The target was a homing endonuclease LAGLIDADG domain-containing protein from the TACK group.

Target sequence: MNRREAYRLICRMVEREYADIVQKTNFNEESARIYLTDGSFLEIWLYKHENLMEKYAFHWERRHINGKIFRHDNAPHAKWRRVKTFPKHFHNENESNVIESQIPDDPILATKHFLNFIRKFLKKRESHNNRRLTLPR

Starting nanobody, numbered sequentially along the chain: QVQLQESGGGLVQAGGSLRLSCAASGITFSRSLLAWYRQTPGKQRERIAIIPKFGITTYVDSVKGRFTISRDDAKNTMYLQMNSLIPEDTAVYYCNLLKFGPRGDEDFWGRGTQVTVSS

This is the structural model for those sequences.
Amino acid sequence: MNRREAYRLICRMVEREYADIVQKTNFNEESARIYLTDGSFLEIWLYKHENLMEKYAFHWERRHINGKIFRHDNAPHAKWRRVKTFPKHFHNENESNVIESQIPDDPILATKHFLNFIRKFLKKRESHNNRRLTLPR
Amino acid sequence: QVQLQESGGGLVQAGGSLRLSCAASGITFSRSLLAWYRQTPGKQRERIAIIPKFGITTYVDSVKGRFTISRDDAKNTMYLQMNSLIPEDTAVYYCNLLKFGPRGDEDFWGRGTQVTVSS
Repeated sequence: MNRREAYRLICRMVEREYADIVQKTNFNEESARIYLTDGSFLEIWLYKHENLMEKYAFHWERRHINGKIFRHDNAPHAKWRRVKTFPKHFHNENESNVIESQIPDDPILATKHFLNFIRKFLKKRESHNNRRLTLPR
Repeated sequence: QVQLQESGGGLVQAGGSLRLSCAASGITFSRSLLAWYRQTPGKQRERIAIIPKFGITTYVDSVKGRFTISRDDAKNTMYLQMNSLIPEDTAVYYCNLLKFGPRGDEDFWGRGTQVTVSS
């Protein structure tokens, strides 16, 4: 399956199964983007590095909302060699706070796993925060 | 070469209005986050407004209701409409483009435009 087809399948699955937190999706040759109802978005890159392994990055962008980012990727940077899930790692809330990544390597399952995390995060924030989100009246 | 060029700054009396523009060359806005920052001498740059491709815009409290950020992706230009200006708005204003990539993000900055609000 080429990555453009993978992006199409991801966007279609997300719109069907995550409509409660998803506002819209689109994709191009390089990435898929999932816009969430809180005004954040999830960006997904699927790419090759060398002939041997599929690489990915899953980036949840919230800097414009609360100053935070969340990213799963499997780039084998030497400084993350001690993370138990190496080469997978998770940037939790900022670039420098790196912990184990528990997402599966399959892009569809990884997207579901990360969106389940996002859904849970958003439900907790909804109970603690009475600020208005995005929608004009 | 990537360049961001601010324009529309200048001297204005308190209560007045200005519209800043930021035009990009060598890069398209595409799906980037765009922001306006401002800086007074001796202080750190402060992000005052941010606009994604789609979704909510966000402002710091000191400019809410007075400033409006917008983007025209077809013209590759971002704007900041500044109304009800006060002397405390005096600063150098910078546009910022945050590009997302699989290996990380990249910030691009304009050179800044001076806004001076006289009492």

All structures and binding outcomes here were computed, not measured.

## Variant 1

Scoring R31K with D105H suggested much poorer binding, and the variant could not be placed reliably on the target. In the starting design, Arg31 of CDR1 hydrogen-bonded to target Asn26 and Ser31 and formed a salt bridge with Glu43, while Asp105 of CDR3 paired with target Arg63. Lysine keeps the charge but lacks arginine's broad, hydrogen-bonding guanidinium group, and histidine removes the negative charge. Either edit could have been responsible. The starting design remained the incumbent.

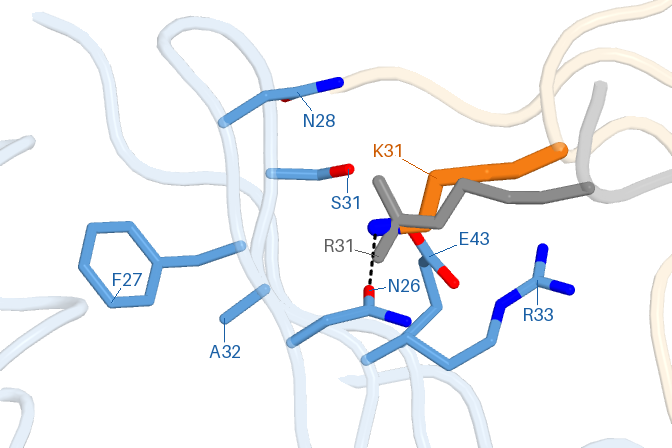
R31K near target Asn26, Ser31, Arg33 and Glu43, with the old side chain gray, the new one orange and target residues blue. Throughout, dashed lines are the polar contacts of just the one model drawn; a bond that most other predictions lack is treated as absent in the text.

## Variant 2

Against the incumbent, the K53S, F54E and R103A variant won on predicted affinity. In CDR2, Lys53 had only grazed target Arg33 and Tyr35, whereas Ser53 hydrogen-bonded to both. Glu54 kept phenylalanine's contact with target Tyr35 and turned its packing against Lys24 into a salt bridge. Position 103 in CDR3 stayed peripheral, and the backbone of binder Pro102 gained a hydrogen bond to target Arg71. Better charge matching plausibly helped, though no edit was isolated. All three were carried forward.

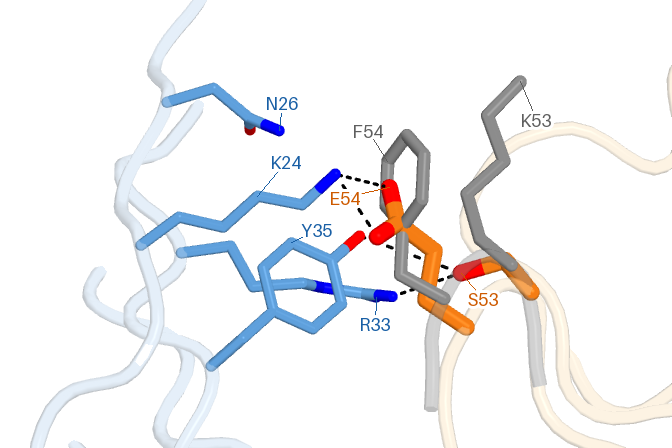
F54E and K53S with target Lys24, Asn26, Arg33 and Tyr35.

## Variant 3

With T58N and G101R, predicted affinity improved over the incumbent. Asn58 in CDR2 preserved threonine's hydrogen bond to the backbone of target His64 and also reached Leu133. In CDR3, Arg101 merely brushed target Trp45, and the backbone bonds from binder residues 101 and 102 to target Arg71 disappeared. The contacts did not clearly explain the gain. This variant became the incumbent.

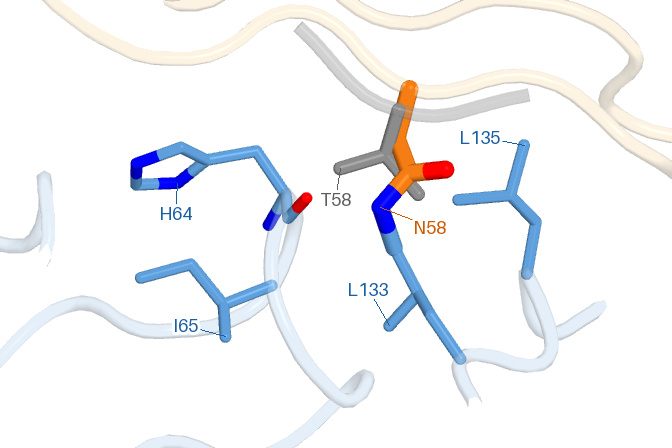
T58N with target His64, Ile65, Leu133 and Leu135.

## Variant 4

F100I with R101Y likely left complex formation about unchanged in the model. Ile100 in CDR3 met target Phe41, Trp45 and Glu61, as phenylalanine had, and added His59. Tyr101 was as marginal as arginine. This patch of the target's sheet apparently accepted a nonaromatic hydrophobic residue. The incumbent stayed.

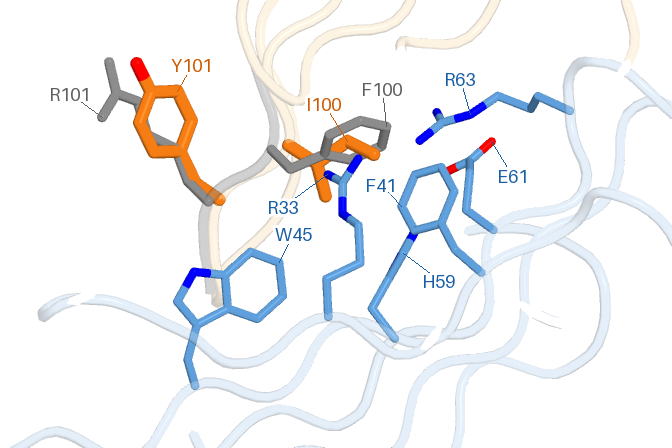
F100I and R101Y with target Phe41, Trp45, His59 and Glu61.

## Variant 5

R31N with N58I was predicted to be strongly unfavorable for binding, and no dependable complex emerged. Asparagine at binder position 31 is short and neutral, so it could not reproduce the salt bridge to target Glu43. Isoleucine at 58 has no polar side chain to offer the backbone of target His64. Both were plausible costs, and neither edit was kept.

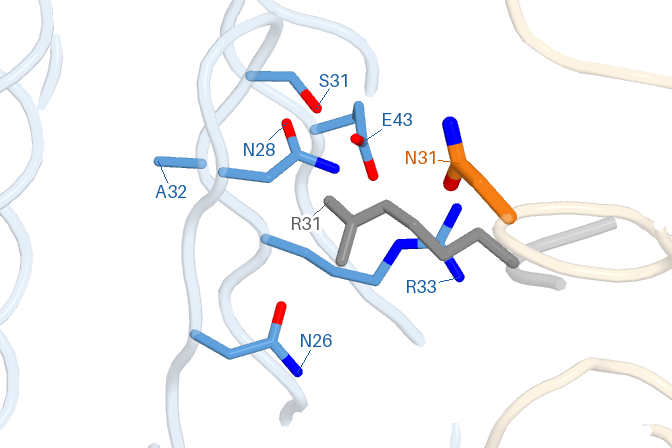
R31N laid onto the earlier design's pose, near target Asn26, Ser31, Arg33 and Glu43.

## Variant 6

The modelled effect of I50P with S53R on binding was highly detrimental. Ile50 in CDR2 had rested against target Arg63, His64 and Leu135; proline retained only His64. Arg53 lost serine's hydrogen bonds to target Arg33 and Tyr35, and binder Asn58 lost its bond to target His64. Proline may have distorted the binder's strand, and arginine may have been repelled by target Arg33. The incumbent stood.

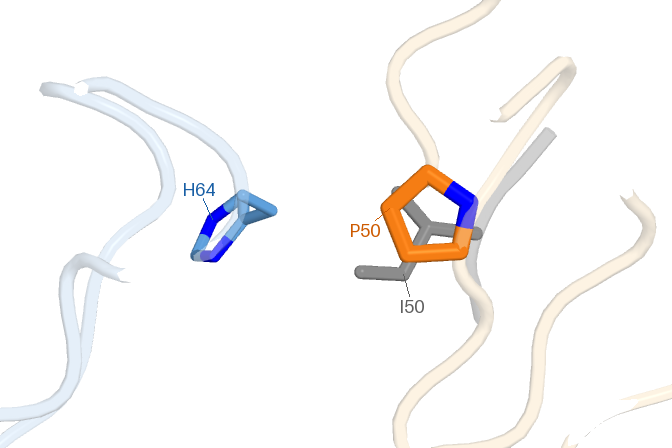
I50P beside target His64, with the old binder laid onto the new pose.

## Variant 7

Scoring Y59W with P102L pointed to far weaker binding. Tyr59 in CDR2 had skimmed target Leu135, and tryptophan found no lasting partner. Leu102 kept proline's contacts with target Trp45 and Tyr47 and extended to Lys55, Tyr56 and Ala57, while binder Ile56 left target Gly39. The wider reach did not pay, perhaps because proline's ring had held CDR3 in shape. Both edits were dropped.

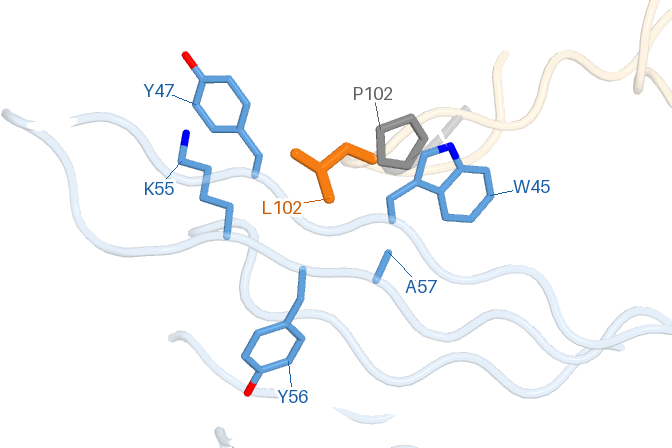
P102L with target Trp45, Tyr47, Lys55, Tyr56 and Ala57.

## Variant 8

Against the incumbent, the L33N and P102V variant lost heavily on predicted affinity. Leu33 in CDR1 had lain against target His64, whereas asparagine made only glancing contact with Phe41, Glu61 and His64. Val102 met target Trp45 and Tyr47 just as proline had. Weaker nonpolar packing at 33 or a looser CDR3 could have accounted for the loss. The incumbent was retained.

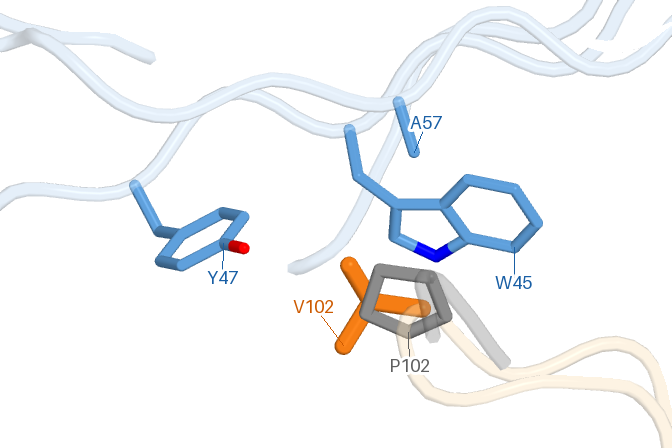
P102V with target Trp45, Tyr47 and Ala57.

## Variant 9

With P52R and L98W, predicted affinity fell far below the incumbent's, and the binding geometry was unresolved. Pro52 in CDR2 had sat against target His64, and Leu98 in CDR3 had lightly contacted target Arg63. Both replacements were much bulkier and may have crowded this helical stretch of the target. Neither was carried forward.

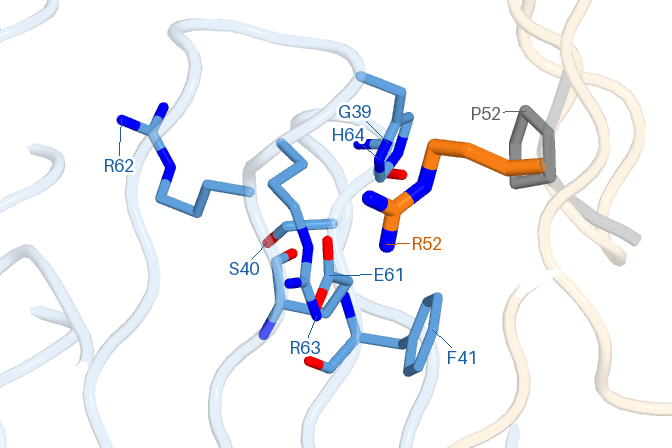
P52R laid onto the earlier design's pose, near target Phe41, Glu61, Arg63 and His64.

## Variant 10

R31F with R101K likely disfavored complex formation, by a wide computed margin. Binder Phe31 kept the packing and backbone hydrogen bond with target Arg33 but lost the polar links to Asn26, Ser31 and Glu43. Lys101 brushed target Trp45 as arginine had. Since position 101 had already tolerated tyrosine, the loss of Arg31 was the likelier cause. The incumbent stayed.

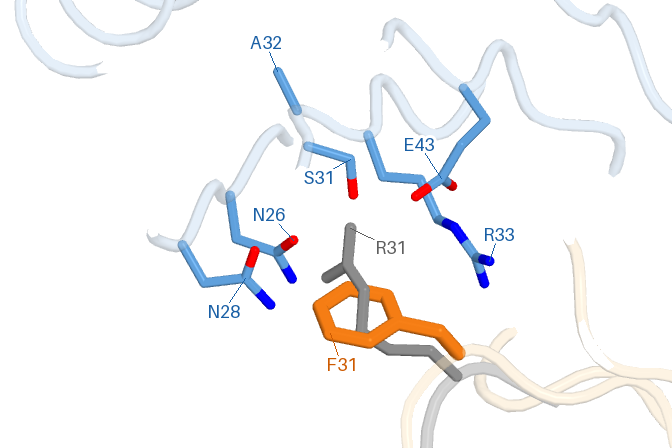
R31F with target Asn26, Ser31, Arg33 and Glu43.

## Variant 11

The combination of P52N, E54F and P102V was predicted to be very unfavorable for binding, and it yielded no trustworthy placement. It removed the binder prolines that had met target His64, Trp45 and Tyr47, along with the acid paired with target Lys24. Phe54 had been compatible with a complex in the starting design, which cast some suspicion on the proline edits. All three were discarded.

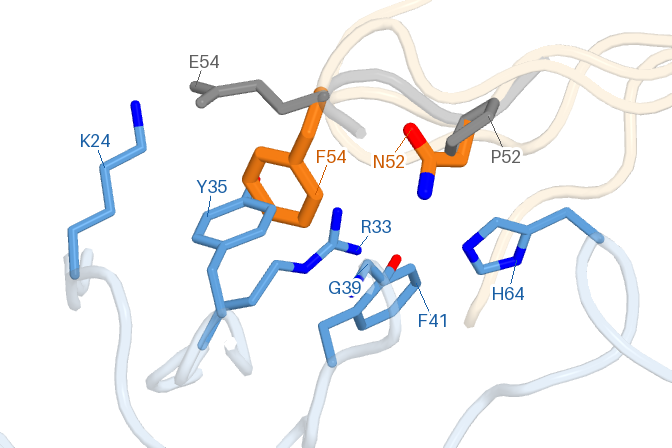
E54F and P52N laid onto the earlier design's pose, near target Lys24, Tyr35, Phe41 and His64.

## Variant 12

The computed effect of Y59H with F100Y on binding was roughly neutral. Binder Tyr100 kept phenylalanine's contacts and added target His59, while the binder's own His59 gave up the faint contact with target Leu135. CDR3 gained polar links to target Arg71, but binder Leu33 and Ile56 lost their contacts with target His64 and Gly39. These shifts may have offset each other. The incumbent was kept.

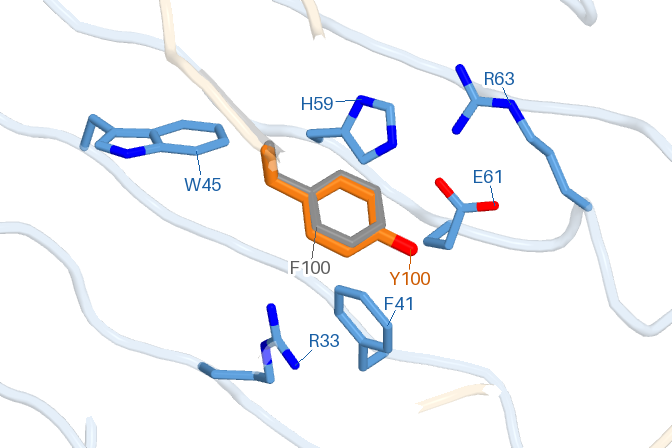
F100Y with target Phe41, Trp45, His59 and Glu61.

## Variant 13

Scoring I50W, I56E and N58W together suggested much poorer binding. In CDR2, Trp50 still met target Arg63 and His64, but Glu56 lost isoleucine's contact with target Gly39. Trp58 traded the hydrogen bond to target His64 for packing against Leu135 and Pro136. Binder Leu33 and Pro52 also came away from target His64, so the large rings may have disrupted the fit around it. The incumbent stood.

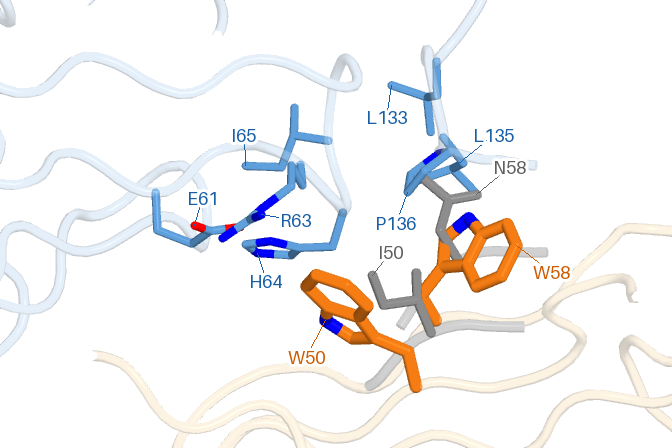
I50W and N58W with target Arg63, His64, Leu135 and Pro136.

## Variant 14

Against the incumbent, the L33D and F100L variant lost by a wide margin on predicted affinity, and its position on the target was uncertain. Aspartate replaced the binder's nonpolar contact with target His64 and would have brought a negative charge near target Glu61. Leu100 shrank the side chain facing target Phe41 and Trp45, but isoleucine had been tolerated there, making L33D the stronger suspect. The pair was not kept.

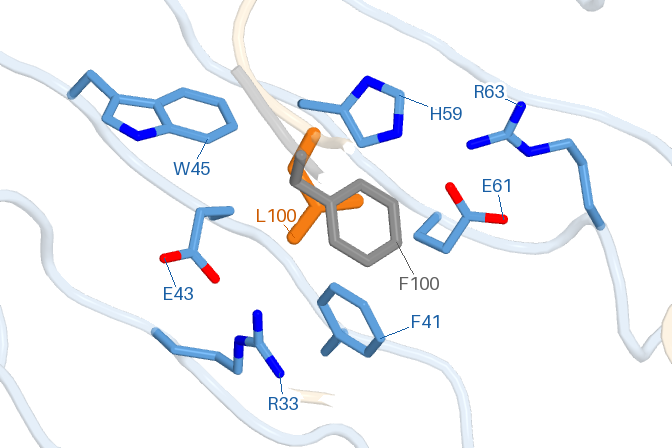
F100L with target Phe41, Trp45, His59 and Glu61.

## Variant 15

With L33Y and Y59N, predicted affinity dropped sharply from the incumbent's. Binder Tyr33 kept contact with target His64, hydrogen-bonded to its backbone and reached Glu61, while Asn59 had no persistent partner. However, binder Ser53 lost its bonds to target Arg33 and Tyr35, and Glu54 also parted from Tyr35. The larger ring may have gained local contacts by displacing CDR2. Both edits were dropped.

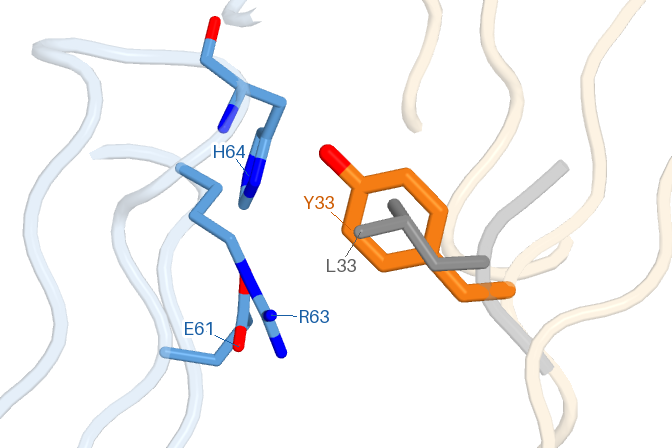
L33Y with target Glu61, Arg63 and His64.

## Variant 16

P52H with P102M was modelled as strongly disfavoring complex formation. Binder His52 added target Tyr35 and Phe41 to proline's contact with His64. Met102 added target Lys55 and Tyr56 and a backbone bond to Arg71, while binder Leu33 lost target His64. The mostly richer contacts did not explain the outcome, though again the prolines may have mattered for loop shape. The incumbent stayed.

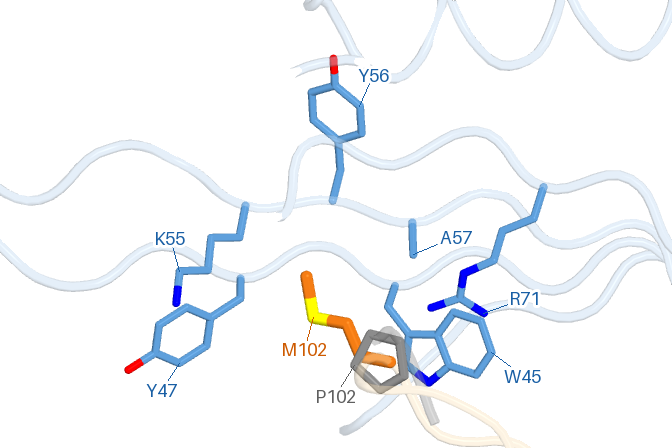
P102M with target Trp45, Tyr47, Lys55, Tyr56 and Arg71.

## Variant 17

F100L with D105S was favorable for predicted binding. Binder Leu100 kept target Phe41 and Trp45 but no longer reached Glu61. Asp105 had paired with target Arg63 while sitting near the acidic Glu61 and Glu95; serine hydrogen-bonded to Arg63 without that charge conflict. Framework Arg47 and CDR3 Leu98 also engaged target Arg63, and Pro102 regained its backbone bond to target Arg71. Relief of repulsion was a plausible but unisolated cause. This variant became the incumbent.

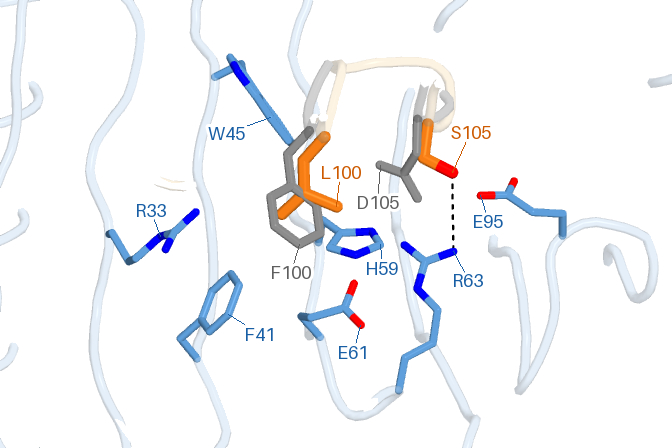
F100L and D105S with target Phe41, Trp45, Glu61, Arg63 and Glu95.

## Variant 18

The predicted effect of L100F with G104D on binding was about neutral. Binder Phe100 added target Glu43 and His59 to leucine's contacts. Gly104 had grazed target Arg71 and Glu95, whereas aspartate found no stable partner. Binder Ile50 and Lys99 gained contacts with target Arg63, but Arg47 and Ser105 lost their bonds to it, and Pro102 lost its bond to target Arg71. The exchange apparently evened out, and the incumbent stayed.

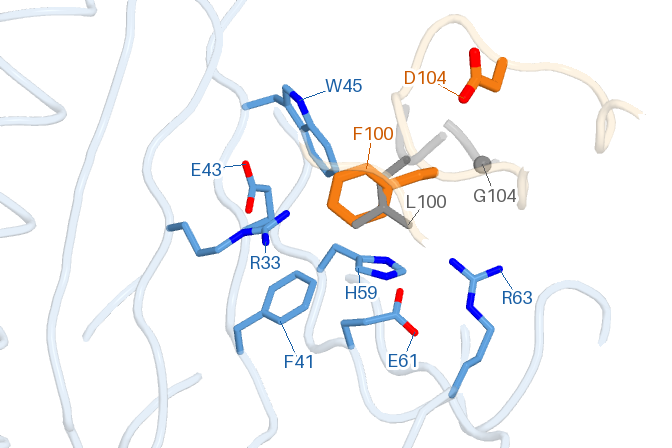
L100F and G104D with target Phe41, Glu43, Trp45 and His59.

## The final design and what the target wants

Variant 17 was the overall best, with far better predicted binding than the start and a confidently modelled interface. It carried K53S, F54E, T58N, F100L, G101R, R103A and D105S.

Final sequence: QVQLQESGGGLVQAGGSLRLSCAASGITFSRSLLAWYRQTPGKQRERIAIIPSEGITNYVDSVKGRFTISRDDAKNTMYLQMNSLIPEDTAVYYCNLLKLRPAGSEDFWGRGTQVTVSS

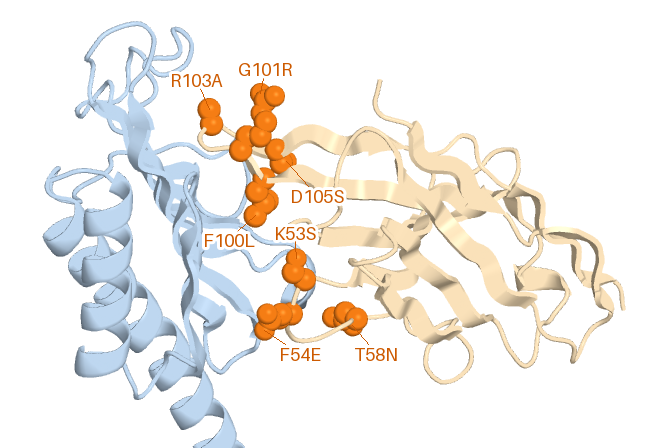
The final complex, with the target pale blue, the binder pale orange and side chains that differ from the start shown as orange spheres.

Because edits always came in groups, the preferences at individual positions remained inferences. On the target's sheet, the predictions favored arginine at binder position 31, linking target Asn26, Ser31, Arg33 and Glu43. Every variant that replaced it fared much worse, even with lysine. They also favored an acid at 54 opposite target Lys24 and a small polar residue at 53, although the hydrogen bonds of Ser53 were not evident in the final model.

Around target His64, the predictions favored compact nonpolar side chains at binder Leu33, Ile50 and Pro52, with Ile56 against target Gly39 and a small polar residue at 58 bonding to the His64 backbone. Target Arg63 was met by binder Arg47, Leu98 and a neutral hydrogen-bonding residue at 105, which avoided placing an acid near target Glu61 and Glu95.

Target Phe41 and Trp45 accepted leucine, isoleucine, phenylalanine or tyrosine at binder position 100, while proline was favored at 102 against target Trp45 and Tyr47. The predictions argued against replacing Arg31 or the prolines at 52 and 102, and against putting polar or bulky residues in place of the nonpolar ones around target His64. Extra contacts alone were a poor guide, since several variants that gained them were predicted to bind far worse.